Target, a bacterial PhnB-like domain-containing protein: MSVTTFLWFDTEAEAAAELYTATVPNSRIVEVTRQGDGSAFIVGIELDGHSVTLMNGGPGHPPTDAASLQVIVDSQDEIDRLWDALSEGGEPGPCGWLTDRFGVSWQVAPAVLPKLLGGEPAQAIAVGTALRSMSKLDIAALQEAYDRA

Starting design, a 75-residue minibinder: SPFNKFLQAWVRQLMERVKRIIREAKEEIAEIRARGSDSPDDKERVRELKKRIKRLKENLEELRELLQEAIEPAQ

Predicted complex (target, then binder):
Amino acid sequence: MSVTTFLWFDTEAEAAAELYTATVPNSRIVEVTRQGDGSAFIVGIELDGHSVTLMNGGPGHPPTDAASLQVIVDSQDEIDRLWDALSEGGEPGPCGWLTDRFGVSWQVAPAVLPKLLGGEPAQAIAVGTALRSMSKLDIAALQEAYDRA
Amino acid sequence: SPFNKFLQAWVRQLMERVKRIIREAKEEIAEIRARGSDSPDDKERVRELKKRIKRLKENLEELRELLQEAIEPAQ
Repeated sequence: MSVTTFLWFDTEAEAAAELYTATVPNSRIVEVTRQGDGSAFIVGIELDGHSVTLMNGGPGHPPTDAASLQVIVDSQDEIDRLWDALSEGGEPGPCGWLTDRFGVSWQVAPAVLPKLLGGEPAQAIAVGTALRSMSKLDIAALQEAYDRA
Repeated sequence: SPFNKFLQAWVRQLMERVKRIIREAKEEIAEIRARGSDSPDDKERVRELKKRIKRLKENLEELRELLQEAIEPAQ
């Protein structure tokens, strides 16, 4: 048994698959099913071991920010790289959320964040306030808010 | 926006945690007083717990203000 993510695209499923697998480490395109004109119909990928299916299904089914792909990393260098790559041509959002150029929502977050938000109430307030003021997350600033509270 | 709802949910969760910590501190004070102890250690612990409750009530008021701002943004 496996659970997979299925993403609907108008026409850009293969371009999205190429972006995602070039950006997320330990990722690959597993399969491409093509149409008669050579364009992709269905693209199967693995994103760090998670299966995602991308389909060119035509217009009318844009993604919403109610669902997102969450990438959890340990370093600021990884946050910076993922943020820049995924948000290019898209929309940076608050609190580590972004929408990529295909309309797919992502979160880029440090692994330490749950620990920082789970401290004493004054620490949680300070970290949450700092988090709310950010677009791309800054580990050092979040850690400083935690440490100074 | 979805971020206002995120903020509301986060603030509500933190408020419930703060309320729980206050209850636990009050219960500890009550236990110390029920023992009838007036040792210097117990007196200092009660003083510390009372200071903690005061700070937590201030935190709770700050969270209430944040929640109100998320629900009723300025026109």

The site is largely a helical stretch of the target and its adjoining loop, from L117 to R132, together with P94, C95, W97 and D65. In the starting design, binder helix 1 runs from target D65, P94 and W97 past R132, G128 and A124 to G119 and P121, while helix 2 meets target E120, P121 and I125. All structures and binding effects described here come from computation rather than measurement.

## Candidate 1: R17F

Predicted binding after R17F is weaker. Binder R17, in helix 1, donates a hydrogen bond to the backbone of target G119, which a phenylalanine side chain cannot do. The variant cannot be placed reliably, so this explanation is an inference. The starting design remains the running best.

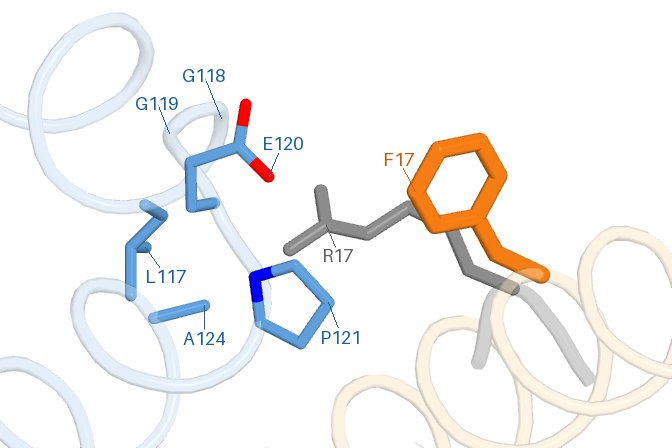
R17F near target L117, G119 and P121, with the old side chain gray, the new one orange and target residues blue. Dashes in these pictures mark polar contacts in a single prediction; the discussion ignores those that don't recur across predictions.

## Candidate 2: F3P

For F3P, the computed binding verdict is favorable. Near the start of helix 1, binder F3 rests against target P94 and W97. Proline keeps both and adds target C95, while binder P2 also reaches W97. The compact ring may let this end of the helix sit closer. F3P is carried forward.

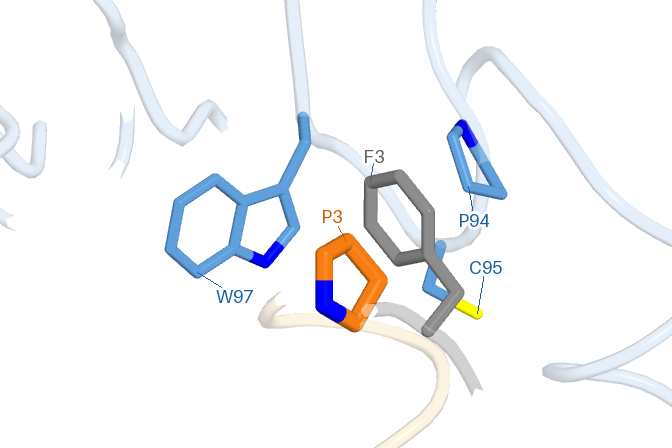
F3P with target P94, C95 and W97.

## Candidate 3: L63S

With L63S, the binder is expected to hold the target much less avidly. Binder L63, in helix 2, lies against target I125. No dependable arrangement emerges for the variant, but a small polar serine is probably a poor partner for that aliphatic side chain. L63 is retained.

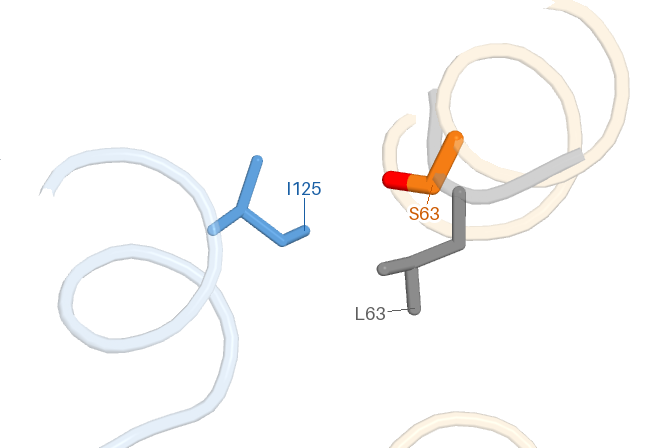
L63S beside target I125, with the variant laid onto the earlier design's pose.

## Candidate 4: F6W

As far as predicted binding goes, F6W is beneficial. Binder F6, in helix 1, makes no lasting contact with the target, whereas tryptophan reaches target L117 and L131. The larger indole plausibly spans a gap to these nonpolar side chains. F6W joins the running best.

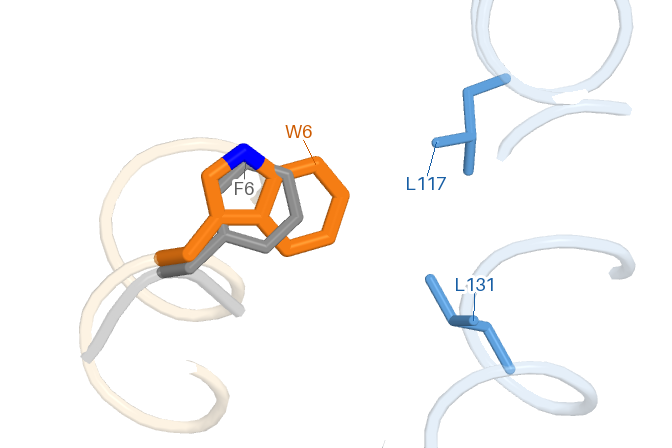
F6W with target L117 and L131.

## Candidate 5: W10F

Modelled binding after W10F is weaker. In the running best, W10 of binder helix 1 covers target L117, A124 and G128; phenylalanine loses G128. Glycine leaves a hollow on a helix surface, which the broader indole seems better able to fill. W10 stays.

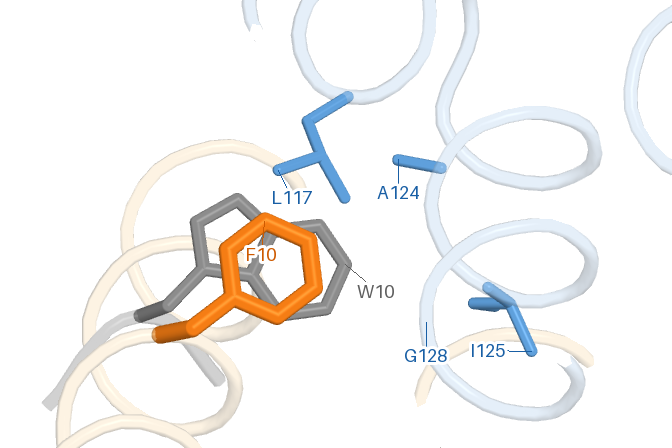
W10F with target L117, A124, I125 and G128.

## Candidate 6: I21M/P73E

The predicted verdict on I21M/P73E is favorable. Binder I21, in helix 1, has no consistent contact in the running best, while the longer methionine reaches target P121. In helix 2, binder P73 only grazes target R132, whereas glutamate forms a salt bridge with it.

Elsewhere, binder N59 gains contact with target P121, and binder E69 loses a backbone hydrogen bond to R132. Added packing and charge pairing could each contribute, and their effects cannot be separated. Both mutations are carried forward.

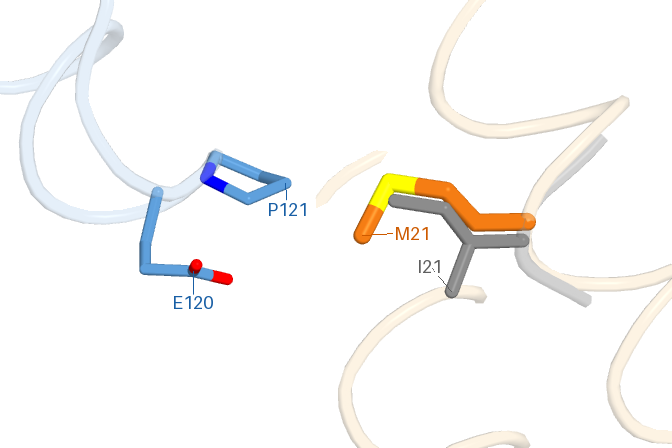
I21M with target E120 and P121.

## Candidate 7: A70L

With A70L, the binder is predicted to bind more avidly. Binder A70, in helix 2, scarcely reaches target R132, while leucine settles against it. Arginine has a hydrocarbon stem beneath its charged tip, which may suit a larger nonpolar neighbor. A70L enters the running best.

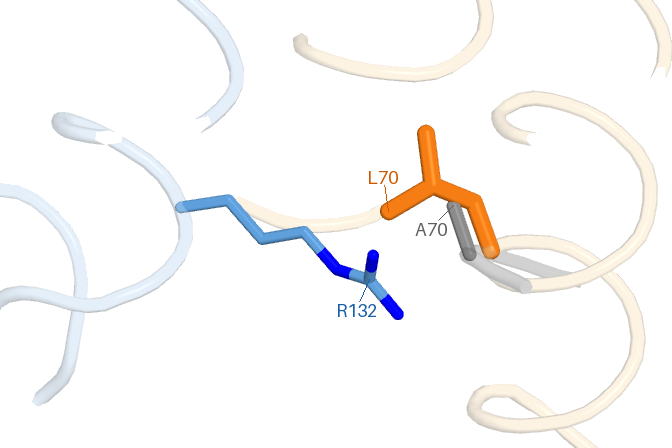
A70L with target R132.

## Candidate 8: L63M

For computed binding, L63M is detrimental. Methionine keeps the leucine's contact with target I125 and adds P121, and binder E69 gains packing against target R132. These contacts do not explain the decline. Leucine's branched shape may fit better, or methionine's flexibility may carry a cost. The running best is unchanged.

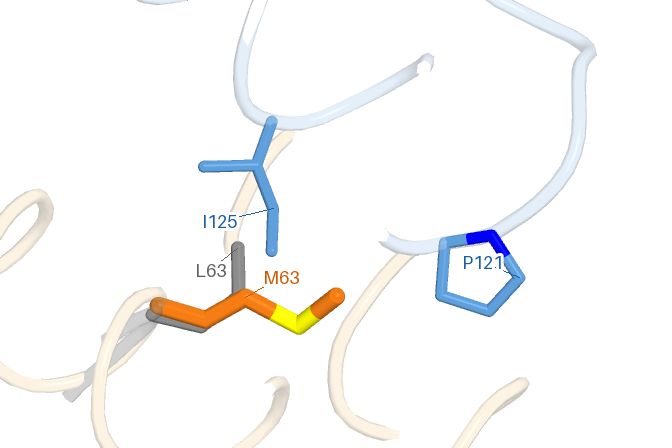
L63M with target P121 and I125.

## Candidate 9: L14F

Predicted binding after L14F is much weaker. Binder L14, in helix 1, sits on target A124, and phenylalanine touches both A124 and P121. Despite the added contact, the rigid ring may be too bulky here for the helices to seat well. L14 is kept.

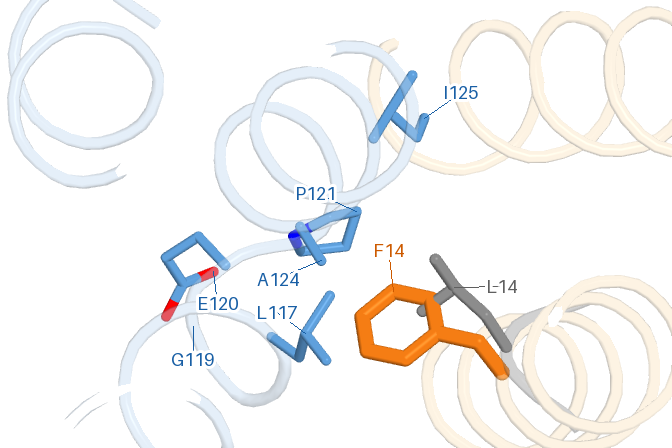
L14F with target L117, P121, A124 and I125.

## Candidate 10: W10L

For W10L, the modelled verdict is unfavorable. Leucine keeps target L117 but gives up A124 and G128. Nearby, binder W6 trades target L117 for C95, and binder R17 gains a hydrogen bond to the L117 backbone and contact with target G118. These shifts apparently do not make up for the indole's lost coverage, and the mutation is dropped.

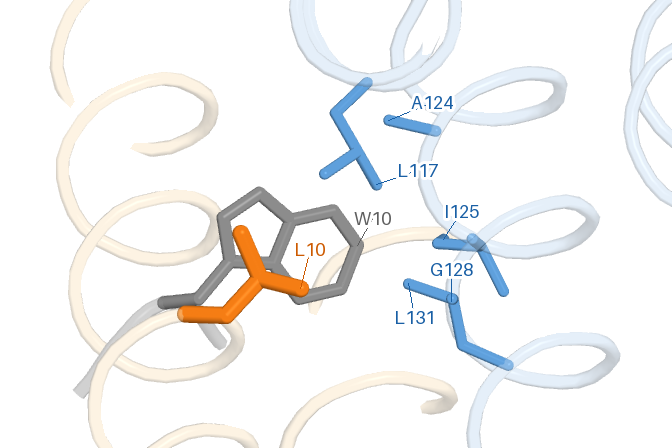
W10L with target L117, A124, G128 and L131.

## Candidate 11: L7Q/W10K

With L7Q/W10K, the binder is expected to bind far less avidly. At binder position 7, in helix 1, glutamine lies against target R132 as leucine does. Lysine at position 10 holds none of the tryptophan's contacts with target L117, A124 and G128. That loss is a likely cause, although neither mutation is tested alone. Neither is kept.

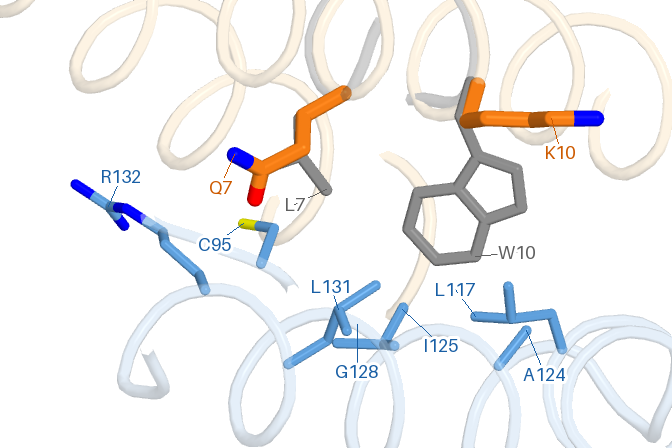
L7Q/W10K with target C95, L117, A124, G128 and R132.

## Candidate 12: L7R/E69D

As far as predicted binding goes, L7R/E69D is strongly detrimental. Binder R7 still meets target R132 and adds C95, but brings like charges together. In helix 2, binder E69 forms a salt bridge with R132, which the shorter aspartate hardly reaches. Either change could be responsible, and a salt bridge gained between binder R52 and target E120 does not compensate. The running best stands.

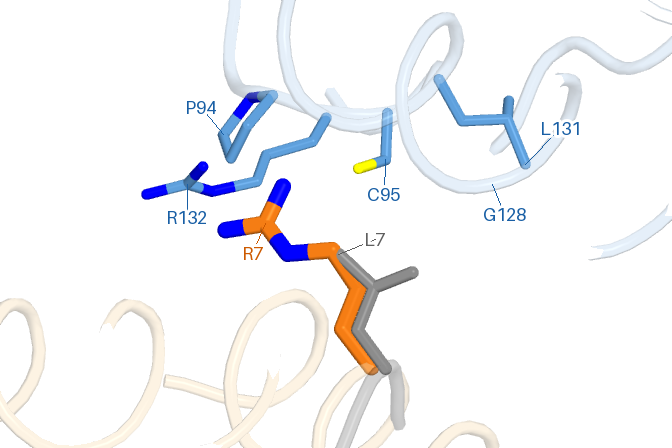
L7R with target P94, C95, L131 and R132.

## Candidate 13: L7V/L14V

Computed binding after L7V/L14V is much weaker. Binder V7 loses target R132 and only brushes C95, while binder V14 stays on target A124. Valine is shorter than leucine and less suited to helices, so reduced reach or a less stable helix 1 may be involved. The cost cannot be assigned to one position, and both leucines remain.

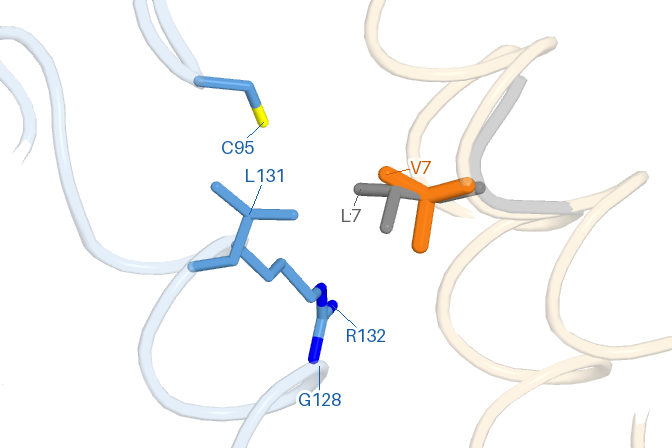
L7V with target C95, G128, L131 and R132.

## Candidate 14: L14D

The predicted verdict on L14D is strongly unfavorable. Where binder L14 rests on target A124, aspartate makes only glancing contact, although binder R52 gains a salt bridge with target E120. A short charged side chain probably fills this nonpolar spot poorly and is costly to shield from water. The mutation is not adopted.

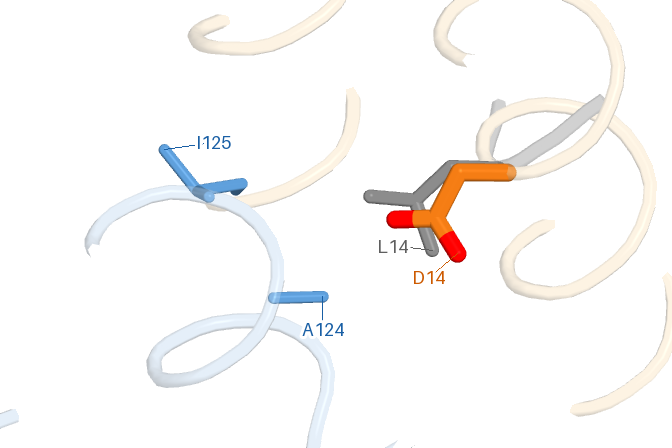
L14D with target A124 and I125.

## Candidate 15: K26R

With K26R, the binder is expected to bind about as before. Neither lysine nor arginine at this helix 1 position engages the target consistently, and the positive charge is preserved. The running best keeps K26.

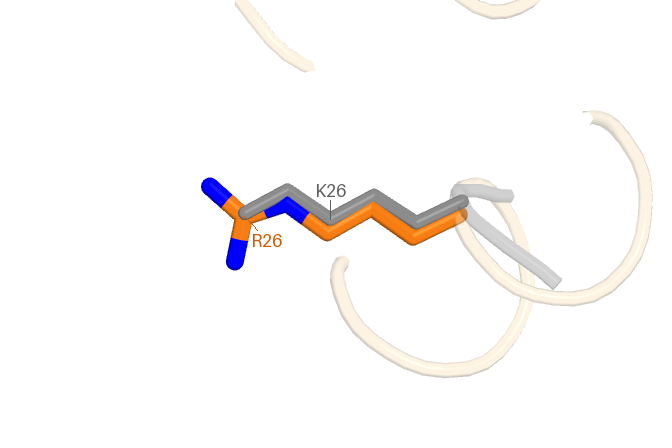
K26R, with no target residue close enough to be drawn.

## Candidate 16: W10K/E73L

For modelled binding, W10K/E73L is strongly detrimental. Binder K10 again fails to hold target L117, A124 and G128, and binder W6 also loses L117. At binder position 73, leucine replaces the salt bridge to target R132 with a marginal touch. Lost packing and lost charge pairing may both contribute, and neither mutation is carried forward.

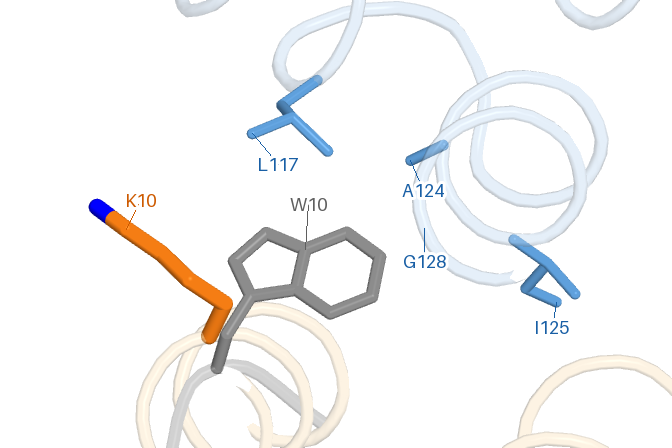
W10K with target L117, A124, I125 and G128.

## The overall best design

The best of the series is candidate 7, which carries F3P/F6W/I21M/A70L/P73E. It is predicted to bind far better than the starting design, and its interface is modelled with confidence.

Its sequence: SPPNKWLQAWVRQLMERVKRMIREAKEEIAEIRARGSDSPDDKERVRELKKRIKRLKENLEELRELLQELIEEAQ

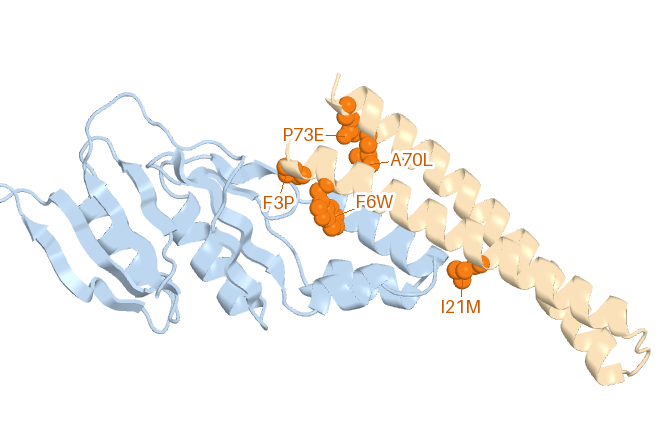
The whole final complex, with the target pale blue, the binder pale orange and side chains that differ from the start as orange spheres.

## What the target wants from a binder

On binder helix 1, the predictions favor nonpolar side chains matched in size to the surface: a compact proline at position 3 against target P94, C95 and W97, tryptophan at 6 reaching target L117 and L131, and tryptophan at 10 covering target L117, A124 and G128. Leucine is preferred at 14, over target A124. Leucine at 7 and methionine at 21 also belong to the favored interface, though the evidence for them comes only from paired mutations. Arginine at 17 supplies a hydrogen bond to the target backbone.

On helix 2, the predictions favor leucine at 63 against target I125 and a mixed setting for target R132, with binder L66 and L70 providing packing and E69 and E73 providing opposite charge. Neither glutamate is tested in isolation.

The predictions argue against smaller side chains at binder position 10, phenylalanine or aspartate at 14, phenylalanine at 17, and serine or methionine at 63. More tentatively, they disfavor lysine at 10 and changes that add positive charge or remove salt bridges around target R132. As L14F and L63M suggest, touching more of the target does not by itself improve predicted binding; the side chain's shape also has to suit its position.